# Mutating a helical minibinder against an ABM domain protein

The target was an ABM domain-containing protein from Actinomycetes, or possibly a single domain of it. Its binding site comprised helices, strands and a proline-containing loop.

Target sequence: MAFIQIIEGRTSHFDEMKALTEEFEGQDLGGHTLRRSIRTRDRDDPSRFMVIVFFDSYESAMENSNLPETNEFSQKMMALVDGPPTFHNLDVVEDKTF

Starting minibinder, 82 residues: MSELEEKLEEAKAIKKIKEEIQEPYDEKVEEVEKILDSGDPSPESKKRYKKLMGTIFVMQKKLNMLQMKIVELEREIEELLQ

Structure prediction before any mutation:
């Protein structure tokens, strides 16, 4: 079953987060387990962000989260967020394009 | 013990472990929030913040994994009850 993780938080270091994410995506790591990533910034509160990450399954997401490179990326990212982010772990029950 | 009873016992045990991790996790989140609210720019405060955020990350991963095991077990229990 397709799986989505939403990572929600605040940052005063948005440009650094973007650069770090781009550096990580330039590596070969995320390409196999990570299907899609959408990075957003709240229009009404520019310090608020959500990252929507798509995986083929919950198991794929768990494999990705256990990779040493993903752990290292996540540790660097934790230094750039203002407080602990919230993680939403979501099974995709319906996916439509109109 | 039946397969159903074993899965029920396993789910109960995992929920207990999750509760035991949740409490110190909440305490560390509260501590980080206090550091943020203080606005203290000192190197000591920044170092403490960074350390706490790393610990919180590890605890978040473990709490997520335990919750997902509970969900999977509950699905298996539902299948056995059919």
């Amino acid at each position: 079953m397709a799986f989505i993780q939403i990572i929600e938080g605040r940052t005063s270091h948005f440009d650094e987060m973007k650069a770090l994410t781009e550096e990580f995506e330039g590596q070969d790591l995320g390409g196999h387990t990570l299907r899609r990533s959408i990075r957003t910034r709240d229009r009404d509160d520019p310090s608020r962000f959500m990252v929507i990450v798509f995986f083929d399954s919950y198991e794929s997401a768990m494999e990705n989260s256990n990779l040493p490179e993903t752990n290292e990326f996540s540790q660097k990212m934790m230094a750039l967020v203002d407080g602990p982010p919230t993680f939403h772990n979501l099974d995709v029950v319906e996916d439509k394009t109109f | 013990m039946s397969e159903l009873e074993e899965k029920l016992e396993e789910a109960k045990a995992i929920k207990k472990i999750k509760e035991e991790i949740q409490e110190p996790y909440d305490e560390k989140v509260e501590e980080v929030e206090k550091i943020l609210d203080s606005g203290d720019p000192s190197p000591e405060s920044k170092k403490r913040y960074k350390k706490l955020m790393g610990t919180i990350f590890v605890m978040q991963k473990k709490l997520n994994m335990l919750q997902m095991k509970i969900v999977e077990l509950e699905r298996e229990i539902e299948e056995l009850l059919q």

All structures and outcomes here were computed, and none was tested by experiment.

At the start, binder V29 and V32 in helix 1 rested on P84 in the target loop. Helix 2 supplied the other main contacts. Binder Y49, M53, I56 and Q60 lined the loop, while F57, K61 and M65 faced the target's helices. Farther along, binder M68 lay against target F3, Y58 and N89, and binder R75 formed a salt bridge with target D91.

All mutations were in the binder. Each mutant was built on and compared with the current lead, initially the starting design.

## 1. F57W/M59K

F57W/M59K seemed to leave predicted affinity about the same. Binder W57 kept the phenylalanine's packing against target S74 and M78, and its larger ring also reached F87, without evident benefit. Binder position 59 had no stable target contact with either side chain. Neither mutation was kept.

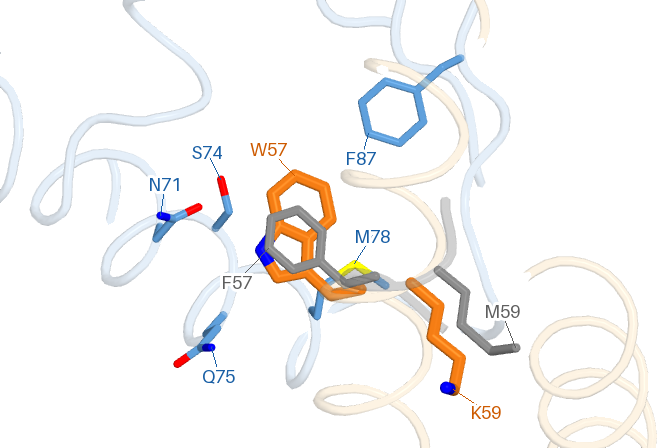
F57W/M59K near target S74, M78 and F87, with old side chains in gray, new ones in orange and target residues in blue. Dashes in these pictures mark polar contacts in a single prediction; a bond that most other predictions lack is treated as absent in the text.

## 2. K61I/R75L

With K61I/R75L, the binder was expected to bind far less tightly. Binder K61 had hydrogen-bonded to target N71 and the S65 backbone, and binder R75 had paired with target D91. Hydrocarbon side chains could supply none of these bonds, but the mutant could not be placed reliably on the target, and the two losses could not be separated.

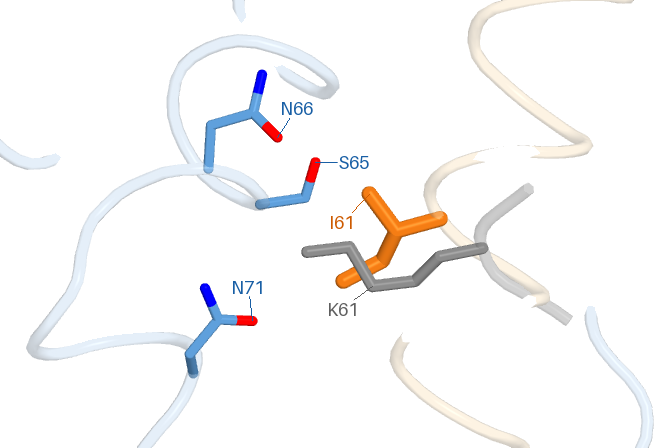
K61I beside target S65, N66 and N71.

## 3. V29M/M68Y

Evaluated V29M/M68Y. This binder was predicted to bind much more weakly than the current lead, and its position on the target was uncertain. Binder V29 had rested on target P84, and binder M68 against target F3, Y58 and N89. Both replacements were larger, so crowding at either site was plausible.

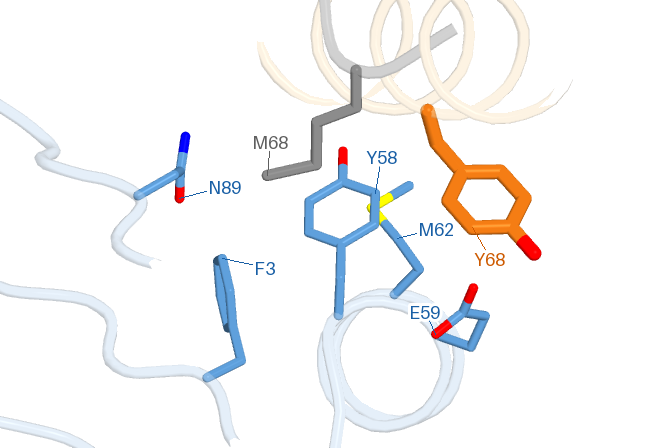
M68Y among target F3, Y58, M62 and N89.

## 4. I56L/K61S

Binding was evaluated for I56L/K61S, which hurt predicted binding. Binder L56 only grazed target P84, where isoleucine had packed, and the short S61 lost lysine's hydrogen bonds to target S65 and N71. Either loss could have outweighed a new contact between binder F57 and target N71.

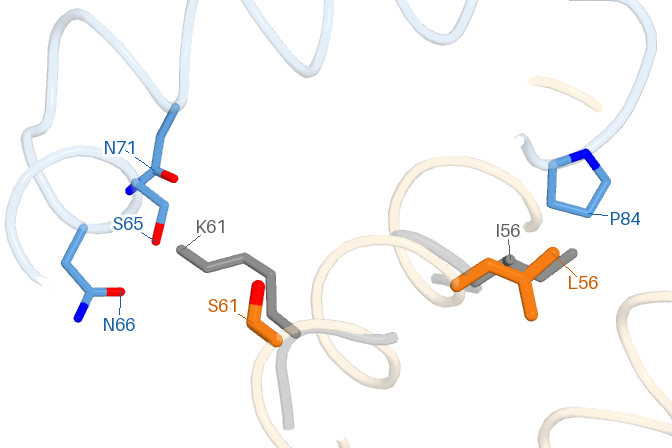
I56L/K61S with target S65, N71 and P84.

## 5. L36T/Y49R

L36T/Y49R seemed to diminish modelled affinity. Binder Y49 had hydrogen-bonded to the target backbone at V81 and G83, whereas arginine bonded at V81 and D82. Binder position 36 stayed marginal, and binder K61 stopped packing against target S65. The altered hold on the loop may have suited the rest of the interface less well.

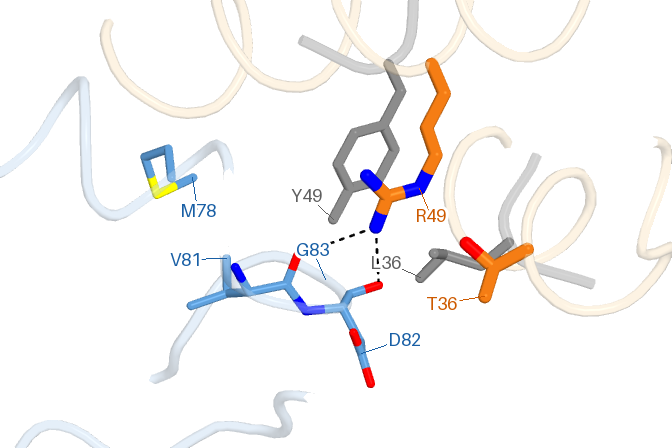
L36T/Y49R near target V81, D82 and G83.

## 6. L36Q/M65E

With L36Q/M65E, the binder was expected to bind about as tightly. Binder Q36 brushed target D82 and G83 as leucine had. Binder E65 retained methionine's packing on target M62, presumably through the carbon stem of its side chain. The current lead was unchanged.

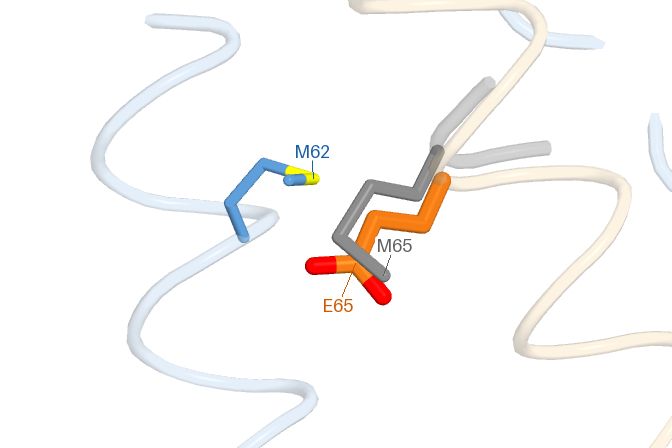
M65E against target M62.

## 7. K50R/N64A

Evaluated K50R/N64A. This binder was predicted to bind about as strongly as the current lead and was not kept. Binder position 50 lost a faint contact with target A79, and position 64 lost one with target F87 while still grazing N89. Such light contacts apparently contributed little.

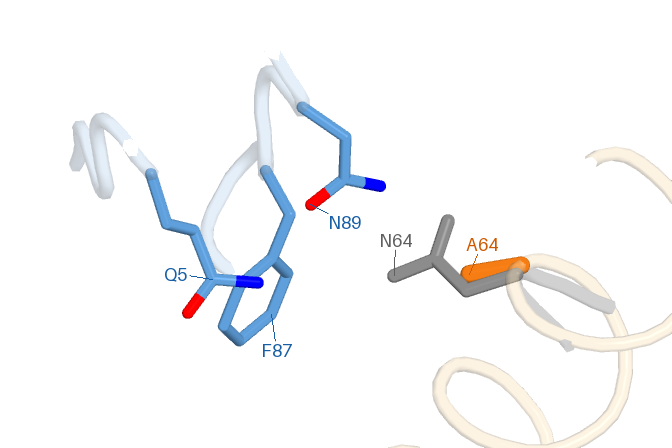
N64A near target Q5, F87 and N89.

## 8. M53W/M65K

Binding was evaluated for M53W/M65K, which badly hurt predicted binding. No dependable model of the complex emerged. Binder M53 had fitted against target M78, G83 and P84, where a rigid indole may have been too bulky. The mutant also placed a charge by target M62, so it did not isolate the cause.

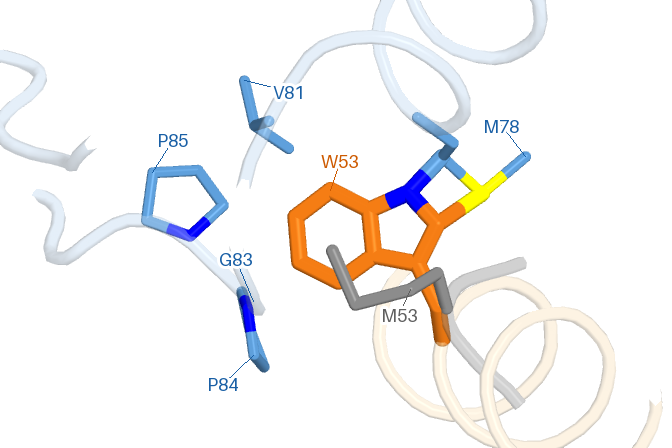
M53W among target M78, G83 and P84.

## 9. M53L/R75A

M53L/R75A seemed to diminish computed affinity sharply, leaving the binding geometry unresolved. Alanine removed the charge that had paired with target D91. Leucine kept binder position 53 hydrophobic, but its branched shape may have fitted target M78 and the loop less well than flexible methionine.

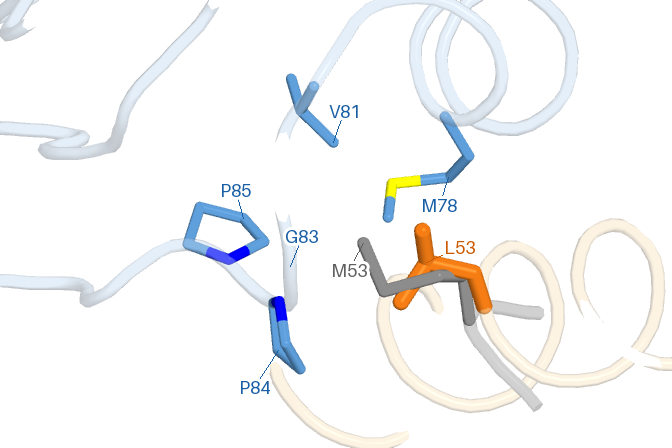
M53L beside target M78, G83 and P84.

## 10. L36H/R75E

With L36H/R75E, the binder was expected to bind far less tightly, and it had no trustworthy placement. Binder L36 had only skimmed target D82 and G83, whereas R75E put a negative charge where the salt bridge to target D91 had been. Repulsion was the likelier explanation, although histidine could have contributed.

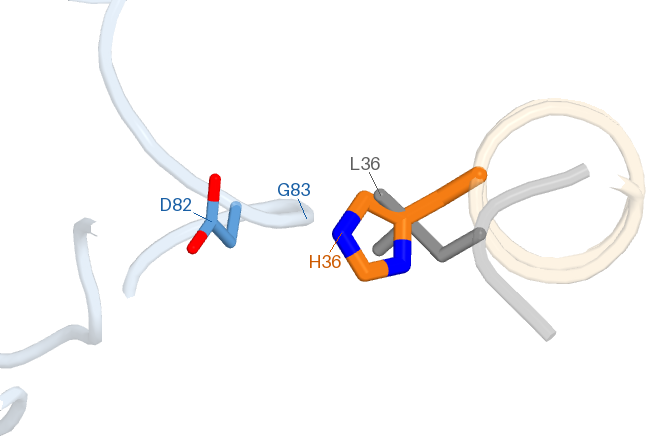
L36H near target D82 and G83.

## 11. I56V/K69E

Evaluated I56V/K69E. This binder was predicted to bind more strongly than the current lead and replaced it. Binder V56, beta-branched like isoleucine, stayed against target P84, although binder M53 lost that contact. Binder E69 lightly touched target Y58 and M62, where lysine had made no lasting contact. These small shifts did not clearly explain the gain.

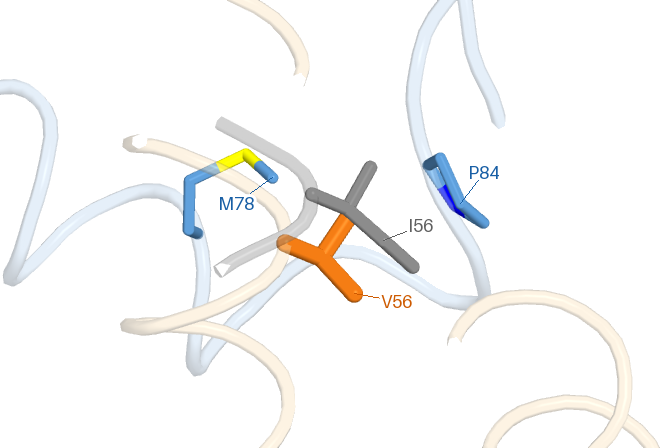
I56V with target M78 and P84.

## 12. Y49H/Q60A

Binding was evaluated for Y49H/Q60A, which helped predicted binding. Binder H49 packed against target D82 and hydrogen-bonded to its backbone, replacing tyrosine's bonds to V81 and G83. Binder A60 rested on target P85, giving up glutamine's backbone bond there and its contact with F87.

Binder M53 exchanged target M78 for V81 and D82, and binder F57 exchanged target Q75 for P85. The smaller side chains may have let the loop settle better against helix 2. Both mutations were carried forward.

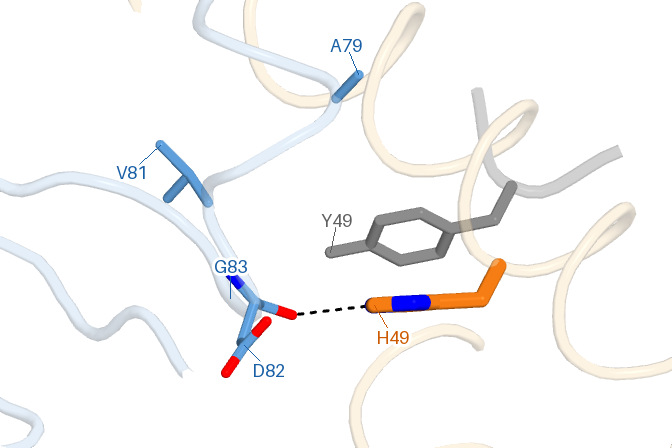
Y49H beside target V81, D82 and G83.

## 13. M53K/F57Y

M53K/F57Y seemed to diminish predicted affinity greatly. Binder K53 formed a salt bridge with target D82 but lost methionine's packing along the loop, and binder H49 lost its hold on that aspartate. Binder Y57 kept most of the ring's contacts, trading target V81 for M77. The new charge pair was perhaps a poor substitute for the lost packing and backbone bond.

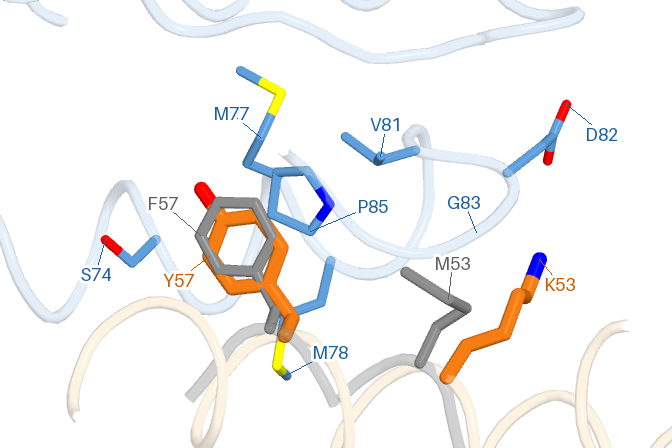
M53K/F57Y among target M77, M78, V81 and D82.

## 14. Y25I/E72I

With Y25I/E72I, the binder was expected to bind much less tightly, and the complex could not be modelled with confidence. Binder Y25 had grazed target P84 and P85, while binder E72 had packed against target Y58 close to the like-charged E59. Removing that repulsion might have helped, so the old contacts did not readily explain so large a loss.

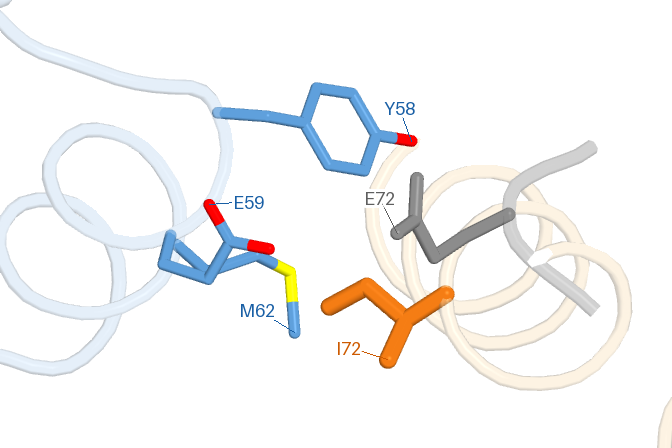
E72I near target Y58, E59 and M62.

## 15. V29A/F57W

Evaluated V29A/F57W. This binder was predicted to bind more strongly and became the current lead. Binder W57 hydrogen-bonded to the side chain and backbone of target S74 and packed against M77, M78, V81 and P85. Binder A29 stayed on target P84. Nearby, binder E33 gained a salt bridge to target R10 and packing on P84, and binder L36 also reached R10. Binder K61 lost its bond to target N71.

Alanine may have let helix 1 approach more closely. F57W had brought no gain in mutant 1, so any benefit from it probably depended on the surrounding mutations.

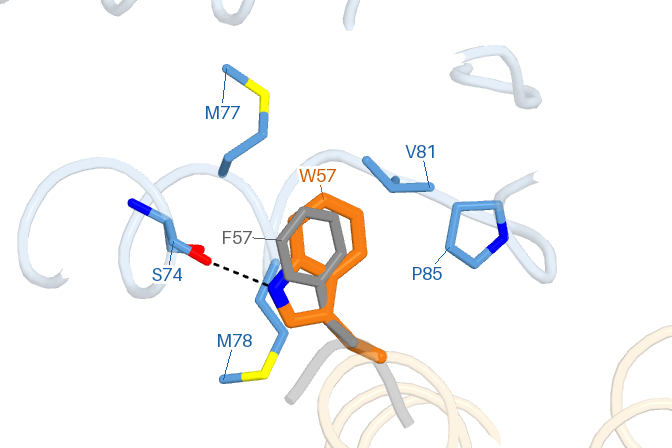
F57W among target S74, M77, M78, V81 and P85.

## 16. E6R/M65K

Binding was evaluated for E6R/M65K, which neither helped nor hurt predicted binding appreciably. Binder position 6 remained outside the interface. Binder K65 kept the packing on target M62 and traded contact with S65 for a hydrogen bond to N66. This tolerance pointed to M53W as the problem in mutant 8, though the background differed. Neither mutation was kept.

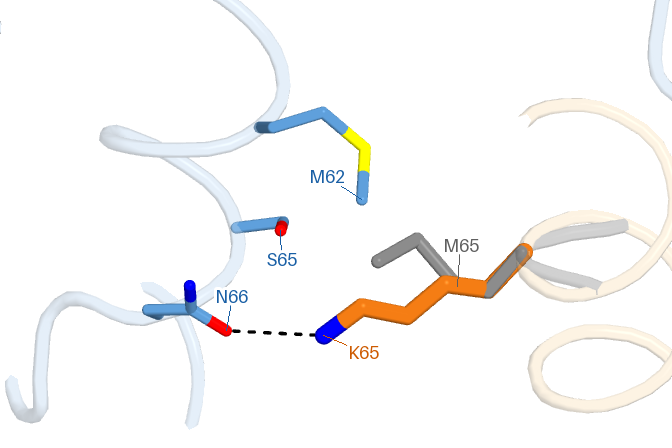
M65K beside target M62, S65 and N66.

## 17. A29M/R75K

A29M/R75K seemed to diminish modelled affinity severely. Binder M29 still lay on target P84, and binder K75 still paired with target D91. However, binder E33 and L36 lost target R10, and E33 also left P84. Renewed contacts from binder W57 and K61 to target S74, S65 and N71 did not compensate. Methionine may have pushed helix 1 away, consistent with mutant 3, but a cost from R75K could not be excluded.

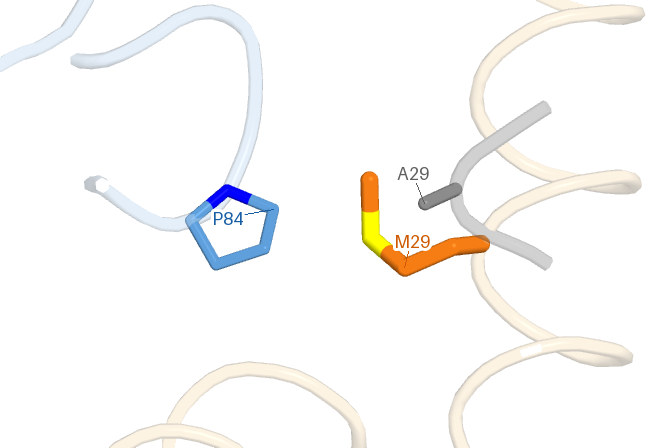
A29M against target P84.

## 18. E19A/M65K

With E19A/M65K, the binder was expected to bind about as tightly. Binder position 19 had no persistent target contact before or after. Binder K65 again packed against target M62 and bonded to N66 instead of touching S65, apparently an even exchange. The current lead was retained.

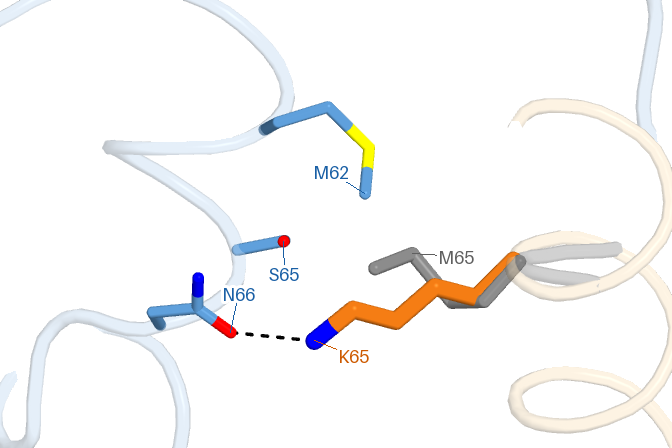
M65K with target M62, S65 and N66.

## The final design and what the predictions favored

The best design was mutant 15, which carried V29A/Y49H/I56V/F57W/Q60A/K69E. It was predicted to bind far better than the start, and its interface was modelled with confidence.

Final sequence: MSELEEKLEEAKAIKKIKEEIQEPYDEKAEEVEKILDSGDPSPESKKRHKKLMGTVWVMAKKLNMLQMEIVELEREIEELLQ

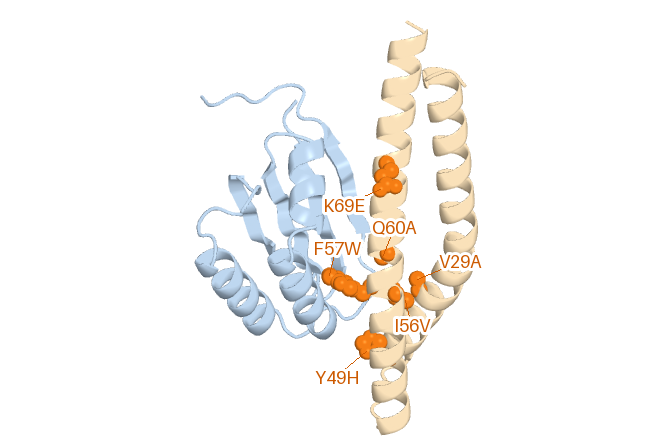
The final complex, with the target in pale blue, the binder in pale orange and side chains that differ from the start as orange spheres.

The predictions favored compact, nonpolar side chains against target P84 and P85, supplied by binder A29, V32, V56 and A60. Along target V81 to G83, they favored flexible, hydrophobic methionine at binder position 53 and a histidine at 49 that could bond to the backbone. In that setting, binder W57 combined broad packing with hydrogen bonds to target S74. Binder M68 covered target F3, Y58, M62 and N89, and salt bridges joined binder E33 to target R10 and binder R75 to target D91. Binder position 65 was permissive, accepting long side chains of either charge.

Because mutations came in pairs, preferences at single positions remained inferences. On that basis, the predictions argued against methionine at binder position 29, tyrosine at 68, isoleucines at 25 and 72 together, and removal of the long polar side chain at 61. Most consistently, they favored keeping binder M53 and R75, since every mutant that replaced either was predicted to bind far more weakly.